# Side-chain replacements in a minibinder against major sperm protein

The target was the major sperm protein of *Crucibulum laeve*, possibly a single domain of it, and the binder was a 69-residue helical miniprotein.

Target sequence: MAYEMPIHILPYFPPQSPTSMSVQISSISAKVPINRKTKYHFVEATLNGERIAIQEFHKGNELAQYPFRPPYSLRSGATLKIQIKRKHRFRKDEILIETDFTTEIARKHLEEENTSELTDRVLKSHTNFEIRLSFGMRSCKVFWIAWGQAASSSICS

Starting binder: MPITRAGFVEAQRQAHELEQKIEEEGDRSPETLRRLAEVRIRGAYLFEALGLSNDEAFDIDMMVEDAAQ

Here is the predicted structure of the unmutated complex.
Amino acid sequence: MAYEMPIHILPYFPPQSPTSMSVQISSISAKVPINRKTKYHFVEATLNGERIAIQEFHKGNELAQYPFRPPYSLRSGATLKIQIKRKHRFRKDEILIETDFTTEIARKHLEEENTSELTDRVLKSHTNFEIRLSFGMRSCKVFWIAWGQAASSSICS
Amino acid sequence: MPITRAGFVEAQRQAHELEQKIEEEGDRSPETLRRLAEVRIRGAYLFEALGLSNDEAFDIDMMVEDAAQ
């Protein structure tokens, strides 16, 4: 059955419209051991194999941050892989530390903090390496499209 | 070609020098690029043949950079 719409569809907000929550990521932060070789390090985020963020460390700076402008909306079922890598002259980039981030992981962190607002959490830490994420939850309204099959579109606040 | 740590260090030094020519002096001539490609192939071979770890190779690269200035 096709999702064809035989008439003009107007947005409709029933009094008890379903609300879904989405995860909004505002920044990725990384830390590496301090030394002048930090410029050979970078933090990278990929979604299903596609790079969505990369930030190189500056010389002598143990911290790197990639801000999302606007915040990145992570959909349910997607896995964001965040890696700190080291460049090598004669071989491929080396993964030093990595972690996965999903909407379920986000929810667990926010429940532990008893908040739905923006929070900054360490996702992975080992020795002097660290991956941090700043994220929050937003409610989204689900629109019902009236042509005989349930379908949805979302507008997040 | 001798498979020695000294040969690997020399490959690192040569690559660093050529990379600086490209980055600092803007030398992107075909000859400079060819030399860098050849050094990179040799360095990768020596890395594997010597069984170097990533930490060892990284430390050598840093020592070469420090020695260059």

The target site centred on a loop bearing Lys87, His88, Arg89, Phe90 and Arg91, flanked by the strand residues Arg86 and Glu94. Nearby lay Arg36, Lys37 and the helical Tyr40, completing a largely basic surface interspersed with rings.

All structures and binding outcomes here were computed, and none was measured. Each mutant was compared with the baseline, the best design up to that point.

## R40M + M63A

The binder's Arg40, in helix 2, lay against target Phe90, while Met63 in helix 3 had no lasting contact. Predicted binding was stronger, and this mutant became the baseline. Met40 packed against both Arg89 and Phe90 of the target, and Ala63 made no steady contact. Removing a positive charge beside a basic loop probably helped, although the replacements were not tested separately.

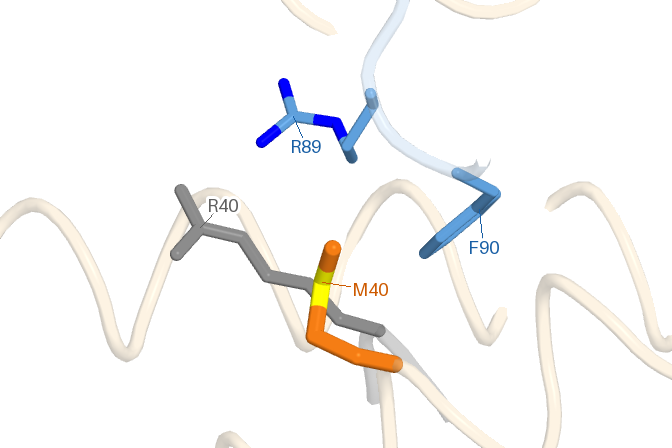
R40M beside target Arg89 and Phe90, with the old side chain gray, the new one orange and target residues blue. The close-ups each come from a single predicted structure, whose polar contacts are dashed; a bond that most other predictions lack is treated as absent in the text.

## E19D + M62V

Glu19 in binder helix 1 formed a salt bridge with target Arg89, and Met62 in helix 3 rested on target Lys37 and Tyr40. Predicted binding was essentially unchanged, so the baseline stood. Asp19 preserved the bridge despite being shorter, while Val62 reached only Lys37, apparently at little cost.

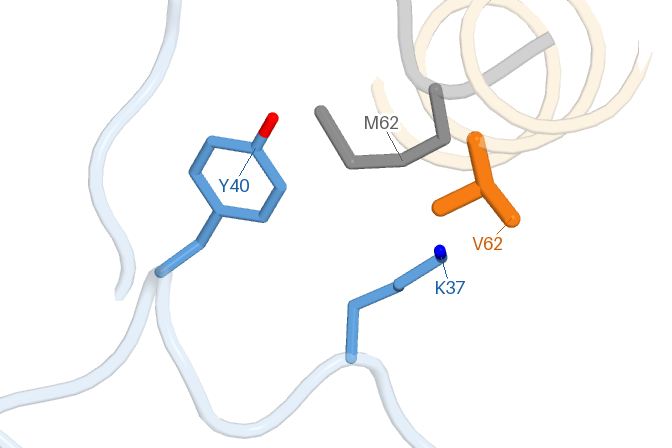
M62V with target Lys37 and Tyr40.

## A44S

Ala44 in binder helix 2 only grazed target Phe90. Predicted affinity stayed about level, and the replacement was not kept. Ser44 hydrogen-bonded to the Phe90 backbone, perhaps gaining no more than it lost by giving up water.

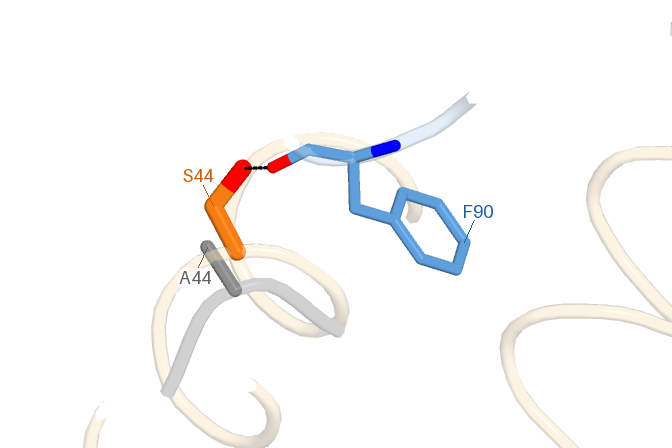
A44S with target Phe90.

## G43W + N54E

The binder's Gly43, in helix 2, lay at the edge of target Phe90. Asn54 in helix 3 contacted target His88, Arg91 and Glu94, hydrogen-bonding to Arg91. Predicted binding was far weaker, and the mutant was discarded. It could not be placed reliably on the target. Tryptophan may have crowded the loop, or glutamate may have repelled Glu94.

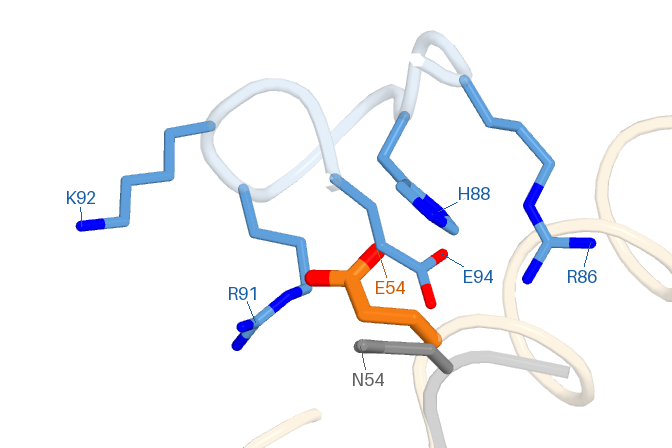
N54E laid onto the earlier design's pose, with target Arg86, His88, Arg91, Lys92 and Glu94.

## Q20N + D61A

Gln20 in binder helix 1 had no persistent partner, whereas Asp61 in helix 3 was salt-bridged to target Arg89. Predicted affinity was much lower, leaving the baseline in place. No dependable binding arrangement emerged. Losing the acid beside Arg89 was the likelier cause, though it was not isolated.

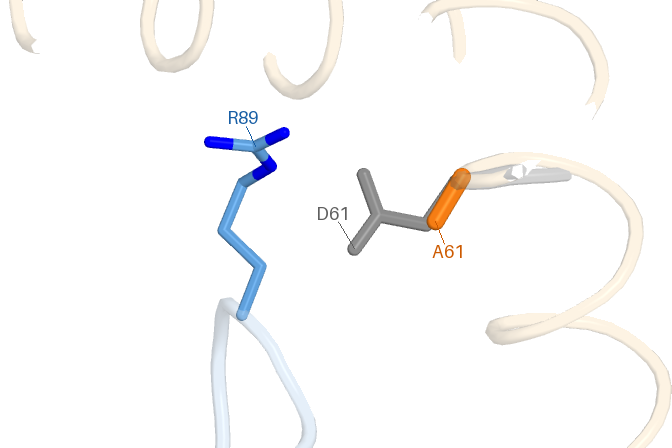
D61A laid onto the earlier design's pose, with target Arg89.

## F47H

Phe47 in binder helix 2 lay against target Arg91. Predicted binding improved, and His47 entered the baseline. It retained the packing and added a hydrogen bond to Arg91. The gain belonged to this replacement alone, probably because histidine offers both a flat ring and a nitrogen that can accept a hydrogen bond.

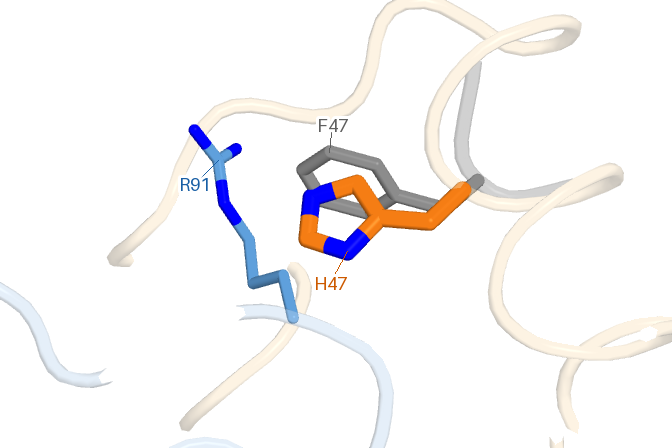
F47H with target Arg91.

## Q12S + H16Y

In binder helix 1, Gln12 hydrogen-bonded to target Arg89 and touched Phe90, while His16 merely brushed Arg89. The pair gave higher predicted affinity and was carried forward. Ser12 kept the hydrogen bond but left Phe90, Tyr16 remained peripheral, and the binder's Met40 stopped packing on Arg89. These contacts did not explain the gain.

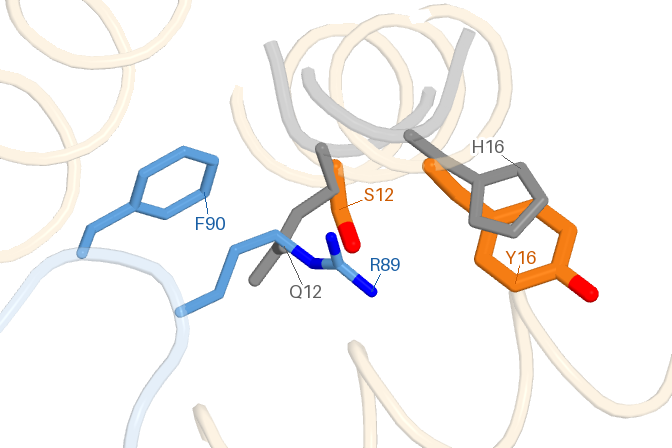
Q12S and H16Y with target Arg89 and Phe90.

## S12Q + H47Q

The binder's Ser12 hydrogen-bonded to target Arg89, and His47 both packed against and hydrogen-bonded to Arg91. Predicted binding was greatly reduced, and neither replacement was kept. Gln12 regained its Phe90 contact, but Gln47 lacked the hydrogen bond. Elsewhere, new salt bridges appeared while several packing contacts vanished. Since earlier baselines had carried Gln12, suspicion fell mainly on the loss of the histidine.

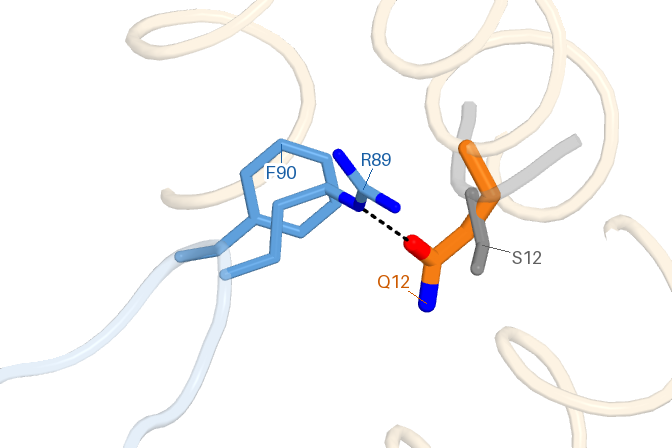
S12Q with target Arg89 and Phe90.

## A11G + E48H

Ala11 in binder helix 1 packed against target Phe90, and Glu48 in helix 2 was marginally in touch with Arg91. Predicted binding was weaker, so the baseline held. Gly11 scarcely reached Phe90, His48 had no steady partner, and His47 lost its hydrogen bond, although the binder's Glu65 gained a bridge to Arg89. Removing a packing methyl group, a nearby acid, or both could account for the decline.

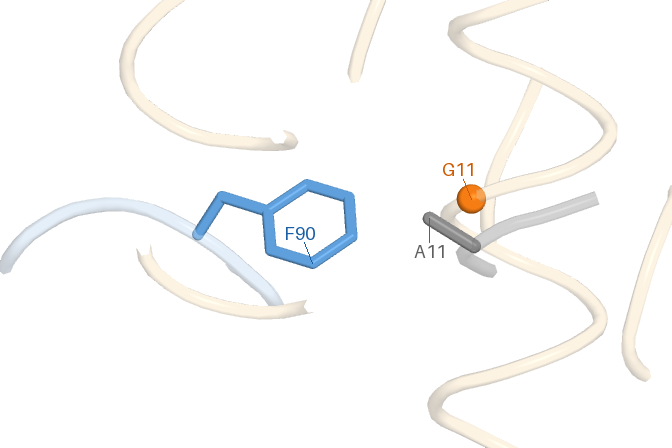
A11G with target Phe90.

## M40F + D61S

The binder's Met40 rested on target Phe90, and Asp61 packed against Arg89 and paired with its charge. Predicted affinity was far lower, and the mutant was set aside. Phe40 still met Phe90, but Ser61 hardly reached Arg89, and Ser12 lost its hydrogen bond there. As with D61A, removing this aspartate accompanied a large loss, though the bulkier Phe40 may have contributed.

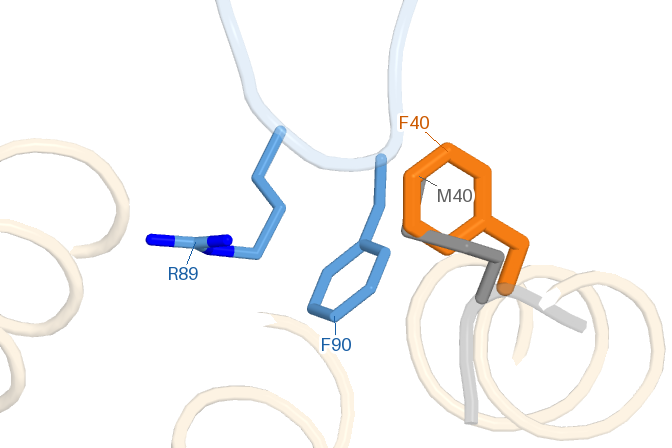
M40F with target Arg89 and Phe90.

## E19Q + G43D

The binder's Glu19 bridged to target Arg89, and Gly43 skirted Phe90. Predicted binding was much weaker, and the baseline remained. The modelled complex was too uncertain to assign contacts. Glutamine removed the charge that Asp19 had preserved, while aspartate added a side chain close to the Phe90 ring; either could have been responsible.

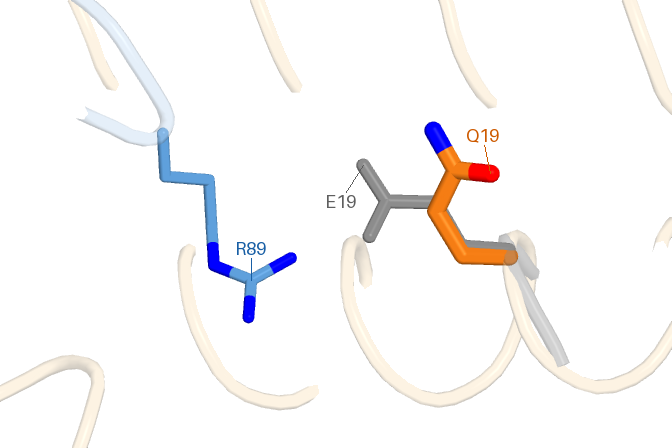
E19Q laid onto the earlier design's pose, with target Arg89.

## A15K + M40Q

Ala15 in binder helix 1 contacted target Arg89 and Phe90, and Met40 contacted Phe90. Predicted binding changed little, and the pair was not adopted. Both new side chains kept the packing and hydrogen-bonded to the target backbone, Lys15 at Arg89 and Gln40 at Phe90. Any benefit may have been offset by the added positive charge, or by the binder's Asp55 now lying near target Glu94.

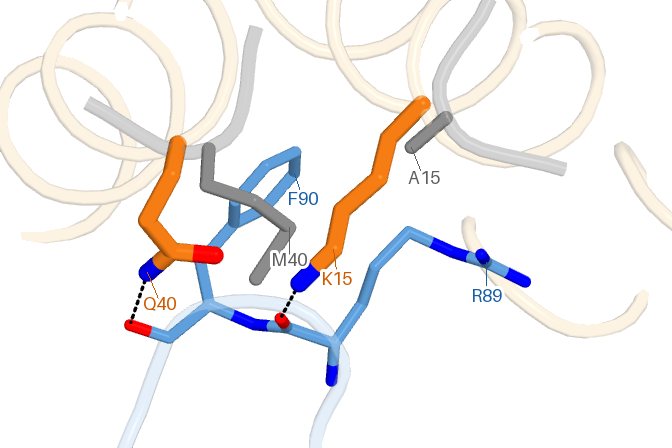
A15K and M40Q with target Arg89 and Phe90.

## E17L

Glu17 in binder helix 1 made no regular contact with the target. Predicted affinity was about the same, and the baseline was retained. Leu17 also stayed clear, consistent with a position outside the interface.

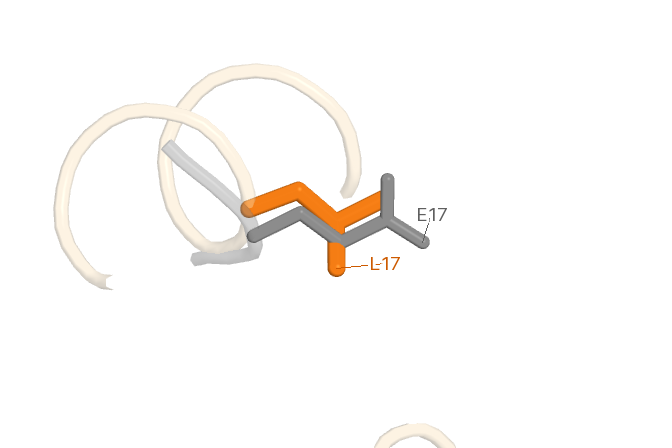
E17L, with no target residue close enough to draw.

## E19L + F58I

The binder's Glu19 paired with target Arg89, while Phe58 in helix 3 nestled among target Lys37, Tyr40, Arg86 and His88. Predicted binding was sharply reduced, and the mutant was dropped. No credible placement was found. Leucine could not form the salt bridge, and the shorter, β-branched isoleucine may have filled the space poorly.

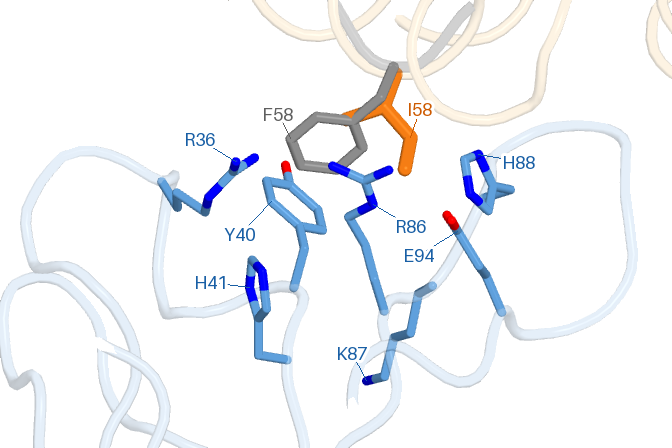
F58I laid onto the earlier design's pose, with target Arg36, Tyr40, His41, Arg86, Lys87, His88 and Glu94.

## F8A + F58M + A63N + E65N

Phe8 in binder helix 1 touched target Phe90. In helix 3, Phe58 contacted target Lys37, Tyr40, Arg86 and His88, Ala63 had no steady partner, and Glu65 packed against and hydrogen-bonded to target Tyr40. Predicted binding was stronger, making this the new baseline.

Ala8 lost contact, but Met58 kept all the partners of phenylalanine. Asn63 hydrogen-bonded to target Arg36, and Asn65 to target Tyr40 and Arg89. Elsewhere in the binder, His47 shifted its packing from Arg91 to Phe90, the Leu52 backbone hydrogen-bonded to Arg91, and Asp55 bridged to Lys37, while Asp61 lost its salt bridge. A flexible methionine and new polar contacts plausibly improved the fit, but no single replacement could be credited.

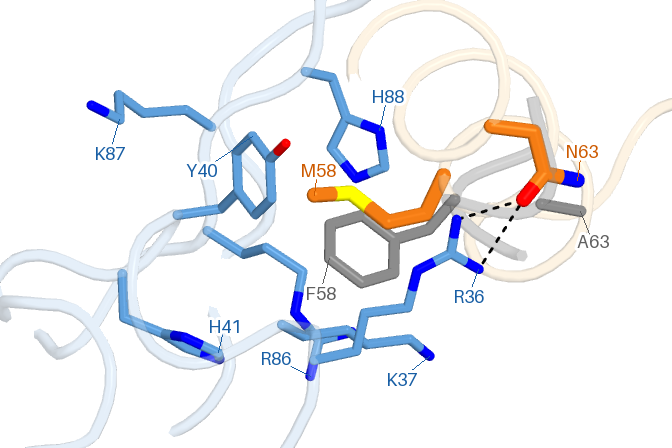
F58M and A63N with target Arg36, Lys37, Tyr40, His41, Arg86, Lys87 and His88.

## M40S + S53E

The binder's Met40 lay against target Phe90, and Ser53, in the loop before helix 3, just reached Arg91. Predicted binding was effectively unchanged, so neither replacement was retained. Ser40 still contacted Phe90, Glu53 stayed peripheral, and Met58 lost touch with target His88. Binder position 40 apparently did not need a large hydrophobic group.

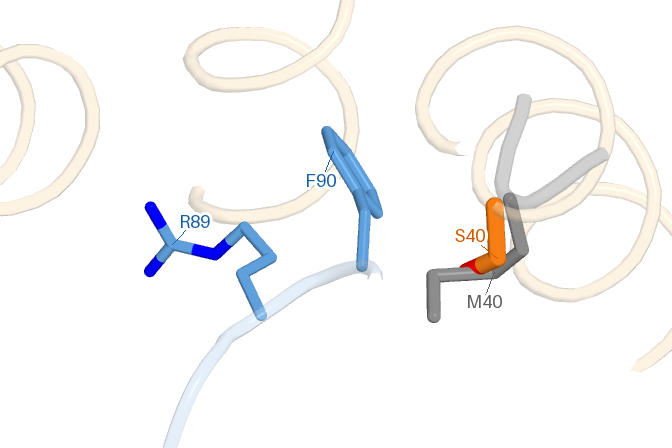
M40S with target Arg89 and Phe90.

## Y16D + N63R

The binder's Tyr16 lightly touched target Arg89, and Asn63 hydrogen-bonded to Arg36. Predicted affinity was much lower, and the baseline stood. Asp16 gained a salt bridge to Arg89, and the binder's Ala57 and Asp61 made new contacts, but Arg63 found no steady partner. Repulsion from Arg36, or loss of the tyrosine, may have outweighed these additions.

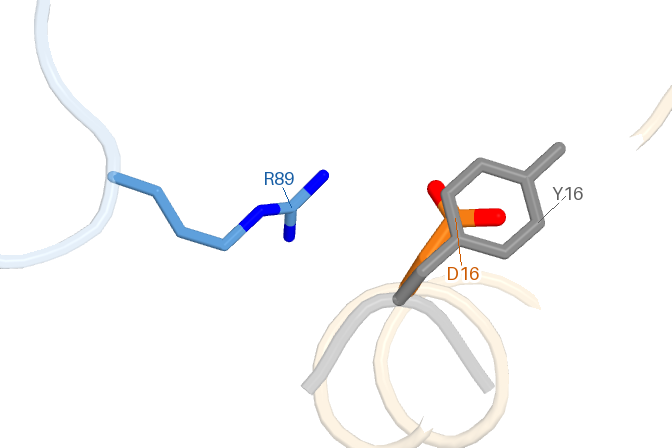
Y16D with target Arg89.

## The final design and what the target wants

The best design came from F8A + F58M + A63N + E65N and also carried Q12S, H16Y, R40M and F47H. Its modelled interface was well defined, and its predicted binding was far stronger than at the start.

Final binder: MPITRAGAVEASRQAYELEQKIEEEGDRSPETLRRLAEVMIRGAYLHEALGLSNDEAMDIDMNVNDAAQ

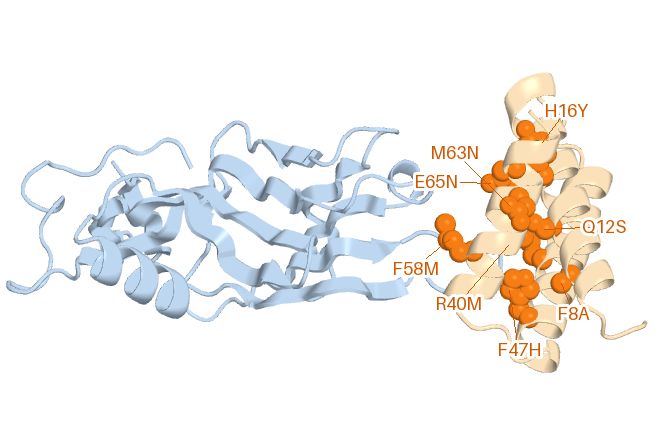
The final complex, with the target pale blue, the binder pale orange and side chains that differ from the start as orange spheres.

The predictions favored surrounding target Phe90 with the binder's Ala11, Ala15, His47 and an uncharged residue at position 40, where methionine, glutamine and serine all served. His47 had the clearest individual support. Around target Arg89, they favored an acid at binder position 19, Asp61 even without its salt bridge, and hydrogen bonds from Ser12 and Asn65.

Along binder helix 3, the favored pattern placed neutral Asn54 between target Arg91 and Glu94, and methionine or phenylalanine at 58 against target Lys37, Tyr40, Arg86 and His88, with Met62 alongside. The binder's Asp55, Asn63 and Asp66 supplied acidic or polar partners for the surrounding basic residues.

The predictions argued against removing the acids at binder positions 19 and 61, or introducing Gly11, a tryptophan or aspartate at 43, Gln47, Glu54, Ile58 or Arg63, although each warning came from paired replacements. An extra hydrogen bond or salt bridge did not by itself ensure stronger predicted binding.